# Substitutions in a minibinder against ester cyclase

Target, ester cyclase: MGTHENKATAVAVHTRAIPGNHGDALATLLGPGFRNHDTSPGCEGGVDALLAMMHWYDEAFEDQRVEVLHAVAEGDLVALHVELSARHTGFFRGVAPTGRRFRVREMHVLRFVEGQEVEHWCVRDESALVRALAHPAPVGAG

Starting minibinder: MKEEHKKFIKEFRKEFPDLLKFLKKTYNIKNSLDRALAANKLANYFVLFYFQKYGEIADFDDPEIHELATDLVEVILDELA

Predicted complex (target, then binder):
């Protein structure tokens, strides 16, 4: 599969399958032995861990939207720079629902074999998100 | 496993007995998807309990916090299996 097809697949995974909690569609885009290197504590990095994370996000957030800011592909890799936004409507990382809409930037790297994603790495500013939801900046504080 | 982790996990079980009953009733830990769902719920409550105990939001990028959370999740899931 070519780099353009891999990029299109990566975009579909992150903008449609994951934020829409479409596990069946996601499963068709992942290859055998899929490994996510950024899983919850105590989870193995397979497809079921990713599905579980999608369910968790669906319980915590409403109206999830992912915007692709940059996408580059070279060889069997695709890198995505994205912005996730959603409303915080459920329990998330110890924070009760705030009702607030948030934005968080993420970097993802996906490796492809024969048009299917087989590996994923992520960097996300999750601790900054949790801090913002739990501790809104006081008015006038330095 | 560190003694301080065993103590933390013991206190966690004491604080959230209804969560543990819910997990046992709801999930088949031998099923990989169910295990991951239960793990995520435990990690969420770990952050809550950590905040109750230390006044800080647990940062899983901290390797000591990640190790404690991993120990807690694995010990409890193995007991539910």
């Amino acid at each position: 599969m070519g780099t353009h097809e891999n990029k299109a697949t990566a975009v579909a995974v992150h903008t449609r399958a994951i934020p829409g909690n479409h596990g069946d569609a996601l499963a068709t885009l992942l290859g055998p032995g899929f490994r996510n290197h950024d899983t919850s504590p105590g989870c193995e990095g397979g497809v079921d861990a990713l599905l579980a994370m999608m369910h968790w996000y669906d319980e915590a957030f409403e109206d999830q939207r992912v915007e692709v800011l940059h996408a580059v592909a070279e060889g069997d890799l695709v890198a995505l720079h994205v912005e996730l936004s959603a409303r915080h409507t459920g329990f998330f990382r110890g924070v009760a629902p705030t009702g607030r809409r948030f934005r968080v930037r993420e970097m993802h790297v996906l490796r492809f074999v024969e048009g299917q994603e087989v590996e994923h790495w992520c960097v996300r500013d999750e601790s900054a998100l949790v801090r913002a939801l739990a501790h809104p900046a006081p008015v006038g504080a330095g | 496993m560190k003694e301080e982790h065993k103590k933390f996990i013991k206190e966690f079980r004491k604080e959230f007995p209804d969560l543990l009953k819910f997990l046992k009733k709801t999930y088949n830990i031998k099923n990989s998807l169910d295990r991951a769902l239960a793990a995520n719920k435990l990690a969420n409550y770990f952050v809550l309990f950590y905040f109750q105990k230390y006044g800080e939001i647990a940062d899983f990028d901290d390797p000591e916090i990640h190790e404690l959370a991993t120990d807690l999740v694995e010990v409890i899931l193995d007991e539910l299996a």

All structures and binding effects described here came from computation, not from experiment.

## 1. A39->L

A39, in binder helix 3, lay at the edge of contact with target P41 and C43. A39->L was computed to be strongly unfavorable relative to the starting design, which remained the parent. The variant could not be placed reliably on the target, possibly because leucine was too large to fit against this loop.

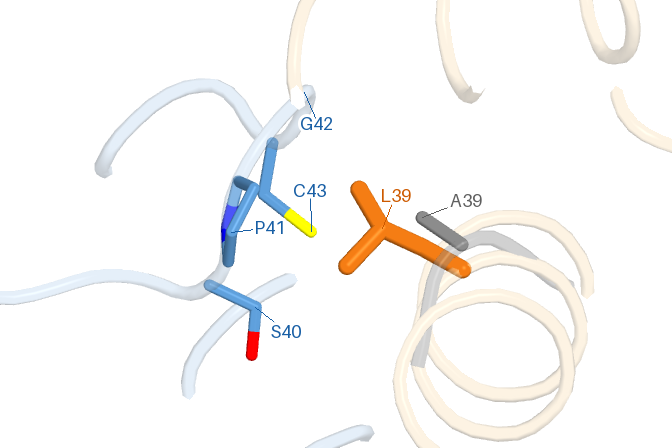
A39->L overlaid on the parent's pose near target P41 and C43, with the old side chain gray, the new one orange and target residues blue. Dashes in these pictures mark polar contacts in a single prediction; a bond that most other predictions lack is treated as absent in the text.

## 2. A36->N and N44->D

In helix 3, A36 grazed target C43, D48, A49 and A52. Binder N44 rested on target W56 and F91 and hydrogen-bonded to W56 and the R93 backbone. Together, A36->N and N44->D were computed to be strongly favorable, and the variant became the parent.

N36 touched target A49 and hydrogen-bonded to the E44 backbone. Binder D44 kept the asparagine's contacts and added packing on target F92 and R93, a salt bridge with R93 and a backbone hydrogen bond with G94. Charge pairing probably helped offset the hydrogen bonds lost by binder N40, although neither substitution was tested alone.

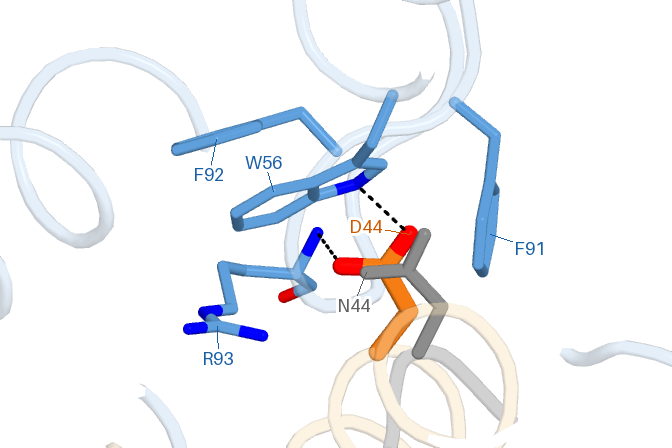
N44->D with target W56, F91, F92 and R93.

## 3. Y45->N, L48->Q and I57->L

Helix 3 residues Y45 and L48 touched target F91 and G94, respectively, while binder loop residue I57 met target S127, V130 and R131. The combination Y45->N, L48->Q and I57->L was computed to be highly unfavorable. N45 had no stable contact, Q48 only brushed target F91, and L57 lost target S127. Polar amides may have covered this surface poorly, but the three effects could not be separated.

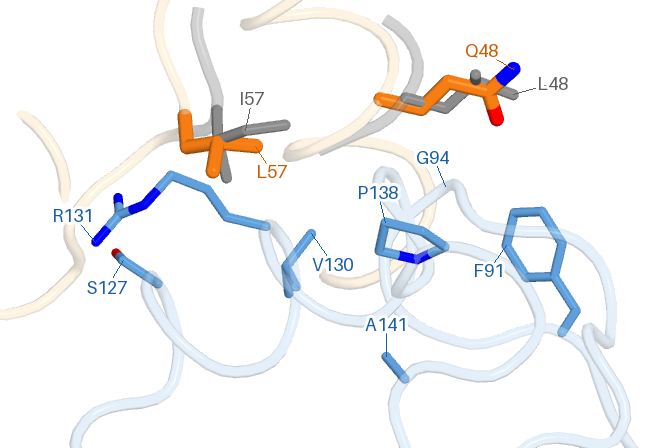
I57->L and L48->Q with target F91, G94, S127, V130 and R131.

## 4. N40->F

Binder N40, in helix 3, packed only against target W56. N40->F was computed to be favorable and was carried forward. The ring reached target S40, C43, A52 and M53 as well as W56, suggesting that it filled a largely nonpolar pocket better than the small amide had.

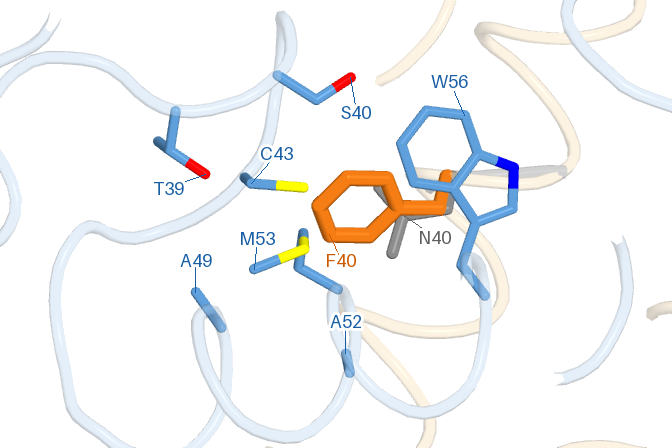
N40->F with target S40, C43, A52, M53 and W56.

## 5. N36->E, A39->S and D44->E

Binder N36 touched target D48 and A49 and bonded to the E44 backbone. A39 grazed target G42 and C43, and D44 engaged target W56, F91, R93 and G94. A large unfavorable effect was computed for N36->E, A39->S and D44->E.

The binder shifted, leaving E36 and S39 with little or no contact. Binder E44 retained the salt bridge to target R93 but lost the hydrogen bonds. The longer side chains may have disturbed the fit, even though position 44 kept its charge.

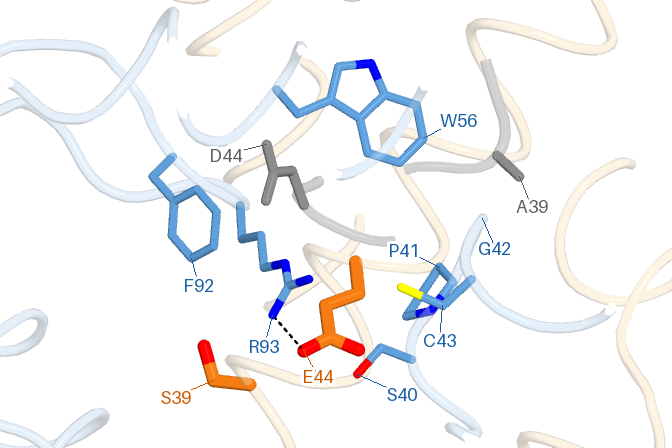
D44->E and A39->S with target P41, G42, C43, W56 and R93.

## 6. N36->I, Y45->H and H66->N

N36 contacted target E44, D48 and A49, Y45 lay on target F91, and H66 in helix 4 lay on target P41. The variant with N36->I, Y45->H and H66->N was computed to be strongly unfavorable. I36 packed on target D48, A49 and A52 without the hydrogen bond, while H45 and N66 scarcely reached their partners. Binder S32 and L33 also lost packing, so several losses probably added up.

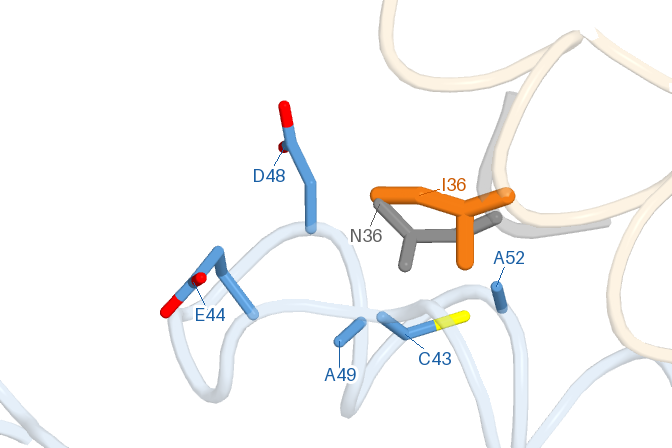
N36->I with target E44, D48, A49 and A52.

## 7. D18->H, L37->K and D61->K

L37 in helix 3 touched target A52 and H55, whereas binder D18 in helix 2 and D61 in a loop had no lasting contacts. D18->H, L37->K and D61->K were jointly computed to be favorable, and all three entered the parent.

K37 kept the leucine's partners, K61 grazed target R124, and H18 stayed out of contact. Elsewhere, binder F40, A43 and L48 gained contacts with target A49, R93 and F91, respectively. A more positive binder may have suited the acidic target, but the contacts did not identify a cause.

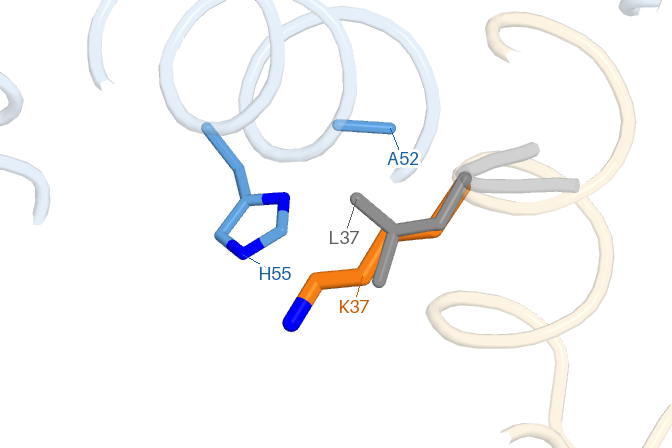
L37->K with target A52 and H55.

## 8. F40->I and D44->P

F40 filled the pocket beside target M53 and W56, and D44 bonded to target W56 and R93. F40->I with D44->P was computed to be highly unfavorable, and no reliable bound arrangement emerged. Proline removed the carboxylate and probably distorted helix 3, while isoleucine offered less surface than the ring.

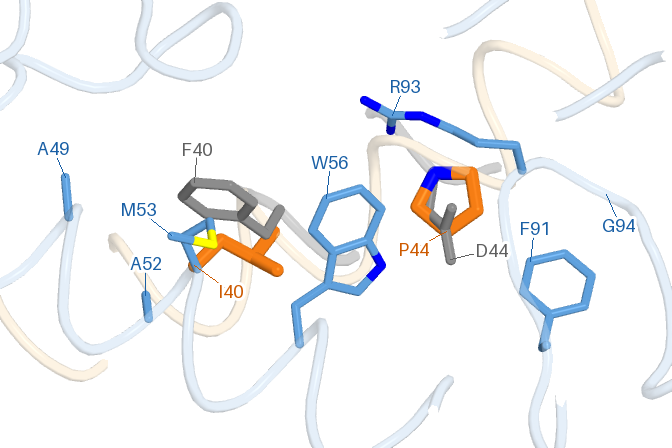
D44->P and F40->I overlaid on the parent's pose near target M53, W56 and R93.

## 9. K37->L and F40->N

K37 lay against target A52 and H55, next to the pocket occupied by binder F40. Restoring the starting residues through K37->L and F40->N was computed to be unfavorable. L37 kept the same partners. N40 hydrogen-bonded to the target A52 backbone but packed only on W56, so the new bond apparently did not repay the lost packing.

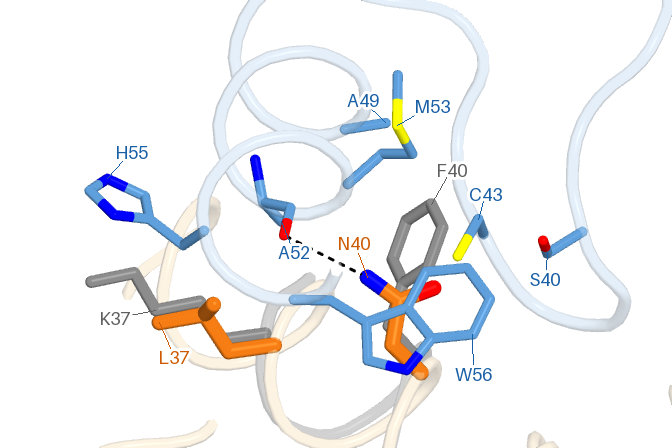
F40->N and K37->L with target A52, M53, H55 and W56.

## 10. L33->F and D59->E

L33 in helix 3 sat on target D48, L51 and A52, and binder loop residue D59 brushed target S127. For L33->F with D59->E, the computed effect was strongly unfavorable. F33 exchanged target D48 for H55, and binder E59 packed on target S127. Binder N36, K37 and F40 each lost packing, suggesting that the bulky ring displaced its neighbors, though it was not tested alone.

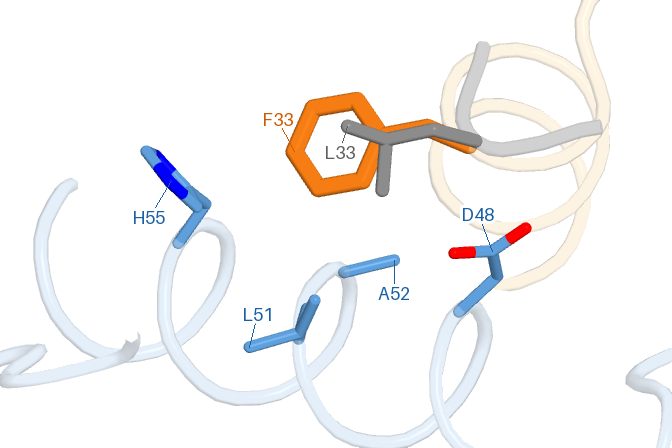
L33->F with target D48, L51, A52 and H55.

## 11. N36->D and E74->F

N36 rested on target D48 and A49, while E74 in helix 4 just reached target G42. N36->D with E74->F was computed to be about neutral, and the parent was retained. D36 added contact with target C43 and a hydrogen bond to the A49 backbone, and F74 packed on target G42. Placing a negative charge near target D48 may have offset these gains.

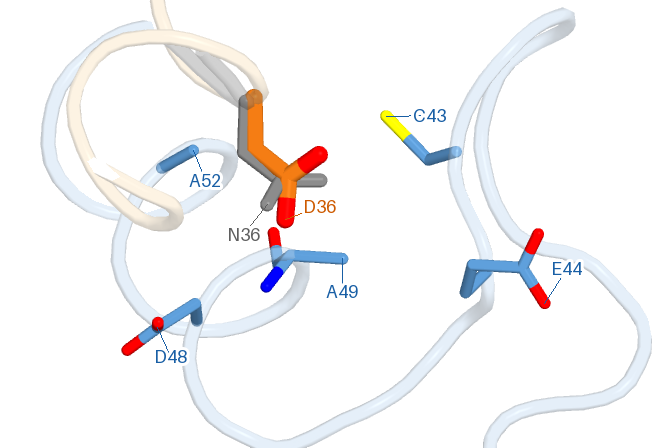
N36->D with target C43, D48 and A49.

## 12. K37->L, F40->T and L48->E

K37 touched target A52 and H55, F40 filled its pocket, and L48 covered target F91 and G94. The set K37->L, F40->T and L48->E was computed to be unfavorable. L37 preserved its contacts, but T40 reached only target W56, and both E48 and Y45 of the binder lost target F91. Reduced nonpolar packing was the likely cost.

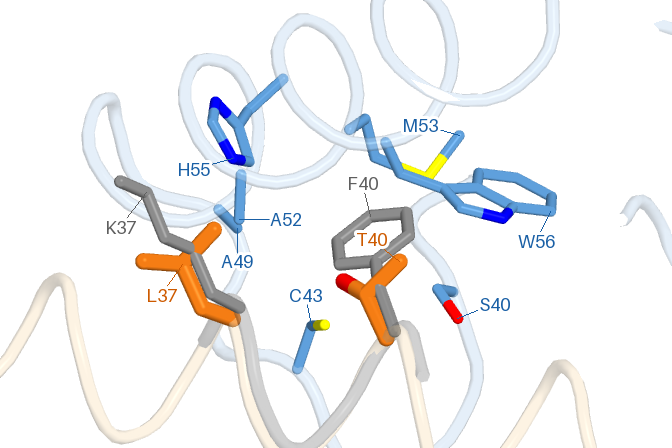
F40->T and K37->L with target A52, M53, H55 and W56.

## 13. K41->R

K41 in helix 3 formed a salt bridge with target E59. Essentially no change was computed for K41->R, and lysine stayed. Arginine made the same bridge, suggesting that either positive group served.

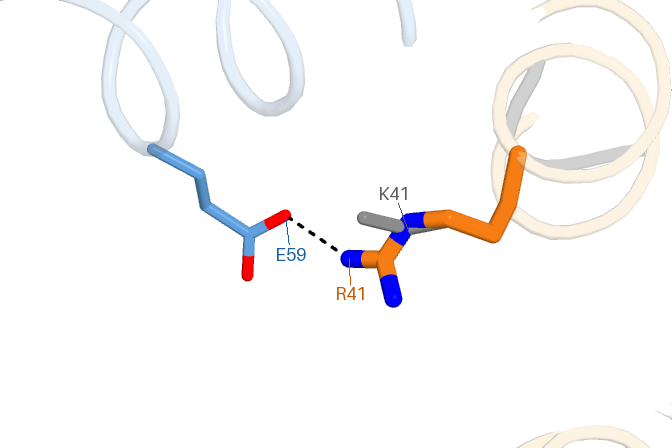
K41->R with target E59.

## 14. F40->R

F40 contacted target S40, C43, A49, A52, M53 and W56. On its own, F40->R was computed to be unfavorable. Arginine kept much of this packing but lost target C43 and A49. Its flexible, charged side chain probably suited the pocket less well than a nonpolar ring.

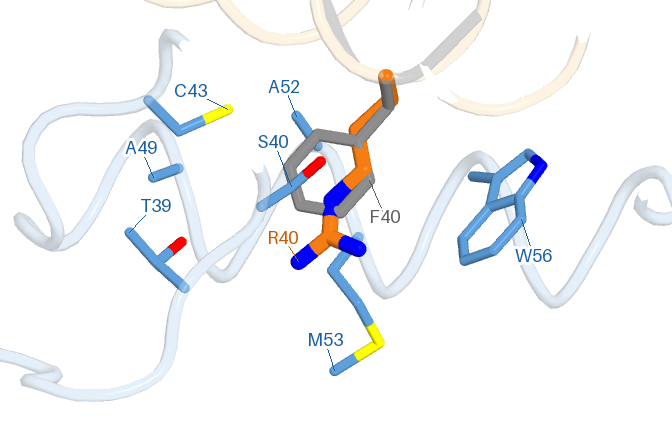
F40->R with target C43, A49, A52, M53 and W56.

## 15. F60->W

Binder loop residue F60 lay against target P41. F60->W was computed to be roughly neutral and was not kept. Tryptophan touched the same proline, and its larger ring apparently found nothing more to cover.

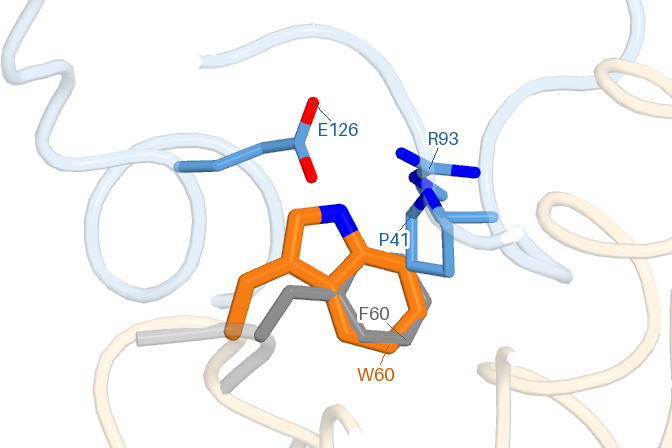
F60->W with target P41, R93 and E126.

## 16. L33->H and K37->Y

L33 met target D48, L51 and A52, and K37 met A52 and H55 on the same target helix. The pair L33->H and K37->Y was computed to be unfavorable. H33 lost target D48, while Y37 moved to target W56 and E59, hydrogen-bonding to the latter. Binder K41 lost its salt bridge, so competition for that glutamate may have contributed.

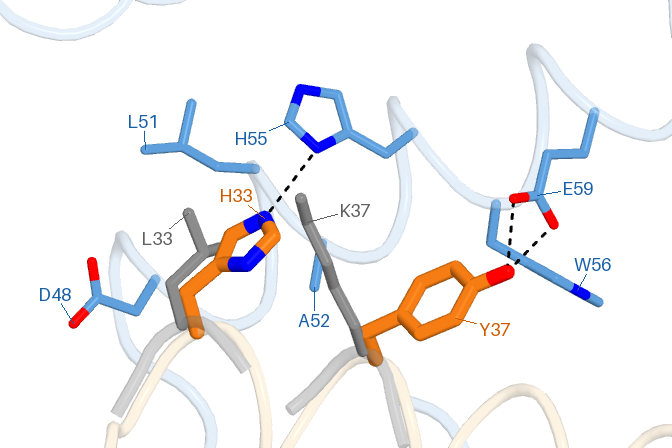
L33->H and K37->Y with target L51, A52, H55, W56 and E59.

## 17. F40->D, D44->G and T70->N

F40 and D44 both packed on target W56, with D44 also paired to target R93, and T70 in helix 4 skimmed target P41 and G42. F40->D, D44->G and T70->N were computed to be strongly unfavorable. No dependable complex was predicted. Plausibly, aspartate put a charge in the nonpolar pocket, while glycine removed side-chain bonds and loosened the helix.

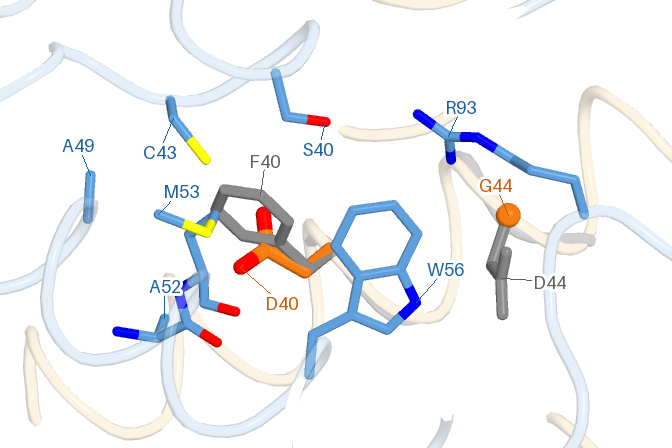
F40->D and D44->G overlaid on the parent's pose near target M53, W56 and R93.

## 18. L33->R and N36->I

L33 touched target D48, L51 and A52, and N36 touched target D48 and A49. An unfavorable effect was computed for L33->R with N36->I. R33 formed a salt bridge with target D48 but left A52, and I36 packed on target C43, A49 and A52. Binder K61 also paired with target D125, yet contacts lost by binder F40, A43 and L48 may have outweighed the new bridges.

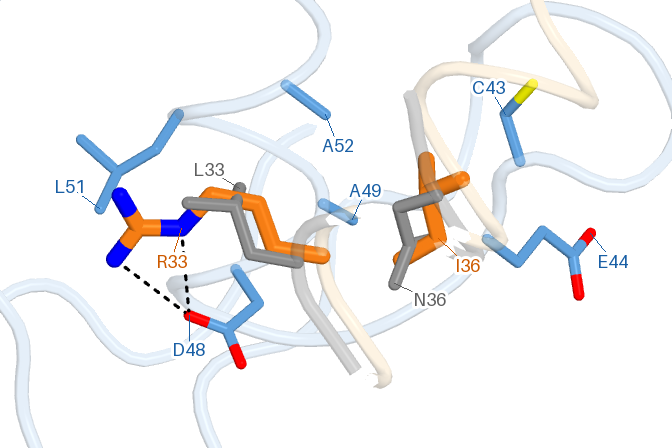
N36->I and L33->R with target C43, D48, A49, L51 and A52.

## 19. N36->M

N36 sat against target D48 and A49. N36->M was computed to make little difference, leaving the parent unchanged. Methionine kept both contacts and added target C43, which suggested that this position did not require a polar group.

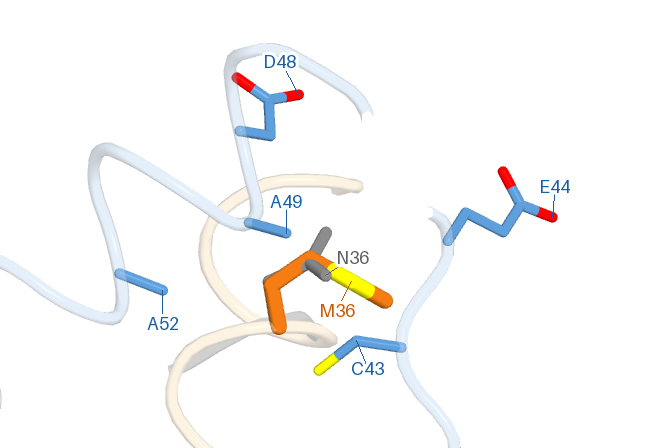
N36->M with target C43, D48 and A49.

## The final design and what the target favors

Variant 7 was the best overall. It carried D18->H, A36->N, L37->K, N40->F, N44->D and D61->K, together computed to be strongly favorable relative to the start, and its interface was predicted with confidence.

Final sequence: MKEEHKKFIKEFRKEFPHLLKFLKKTYNIKNSLDRNKAAFKLADYFVLFYFQKYGEIADFKDPEIHELATDLVEVILDELA

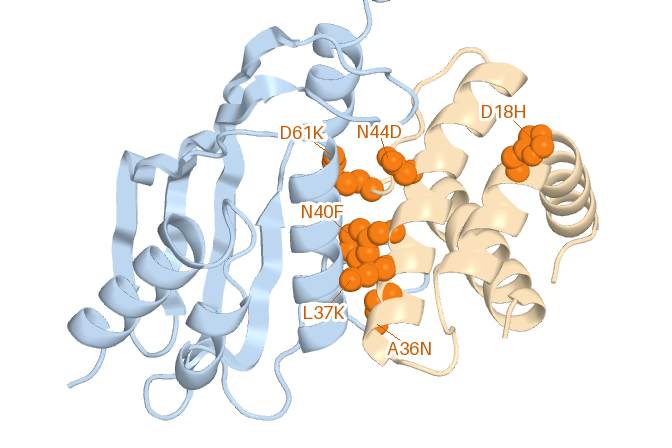
The final complex, with the target pale blue, the binder pale orange and side chains that differ from the start as orange spheres.

The predictions favored an interface carried by binder helix 3, centered on phenylalanine at 40 in the pocket beside target M53 and W56, and aspartate at 44 bonded to target W56 and R93. Around these, they favored a small alanine at 39, leucine at 33, and the nonpolar surfaces of Y45 and L48 against target F91. Lysine or arginine at 41 paired with target E59, and position 36 accepted asparagine, methionine or, alongside another substitution, aspartate. Outside helix 3, binder I57 touched the target helix around V130, while H66 and an aromatic residue at 60 covered target P41.

The predictions argued against bulk at 39 and against small or charged residues at 40. Variants replacing binder L33, D44, Y45 or L48 also fared worse, though always with other substitutions present. Extra hydrogen bonds or salt bridges brought no predicted benefit when they came at the expense of the packing around binder F40.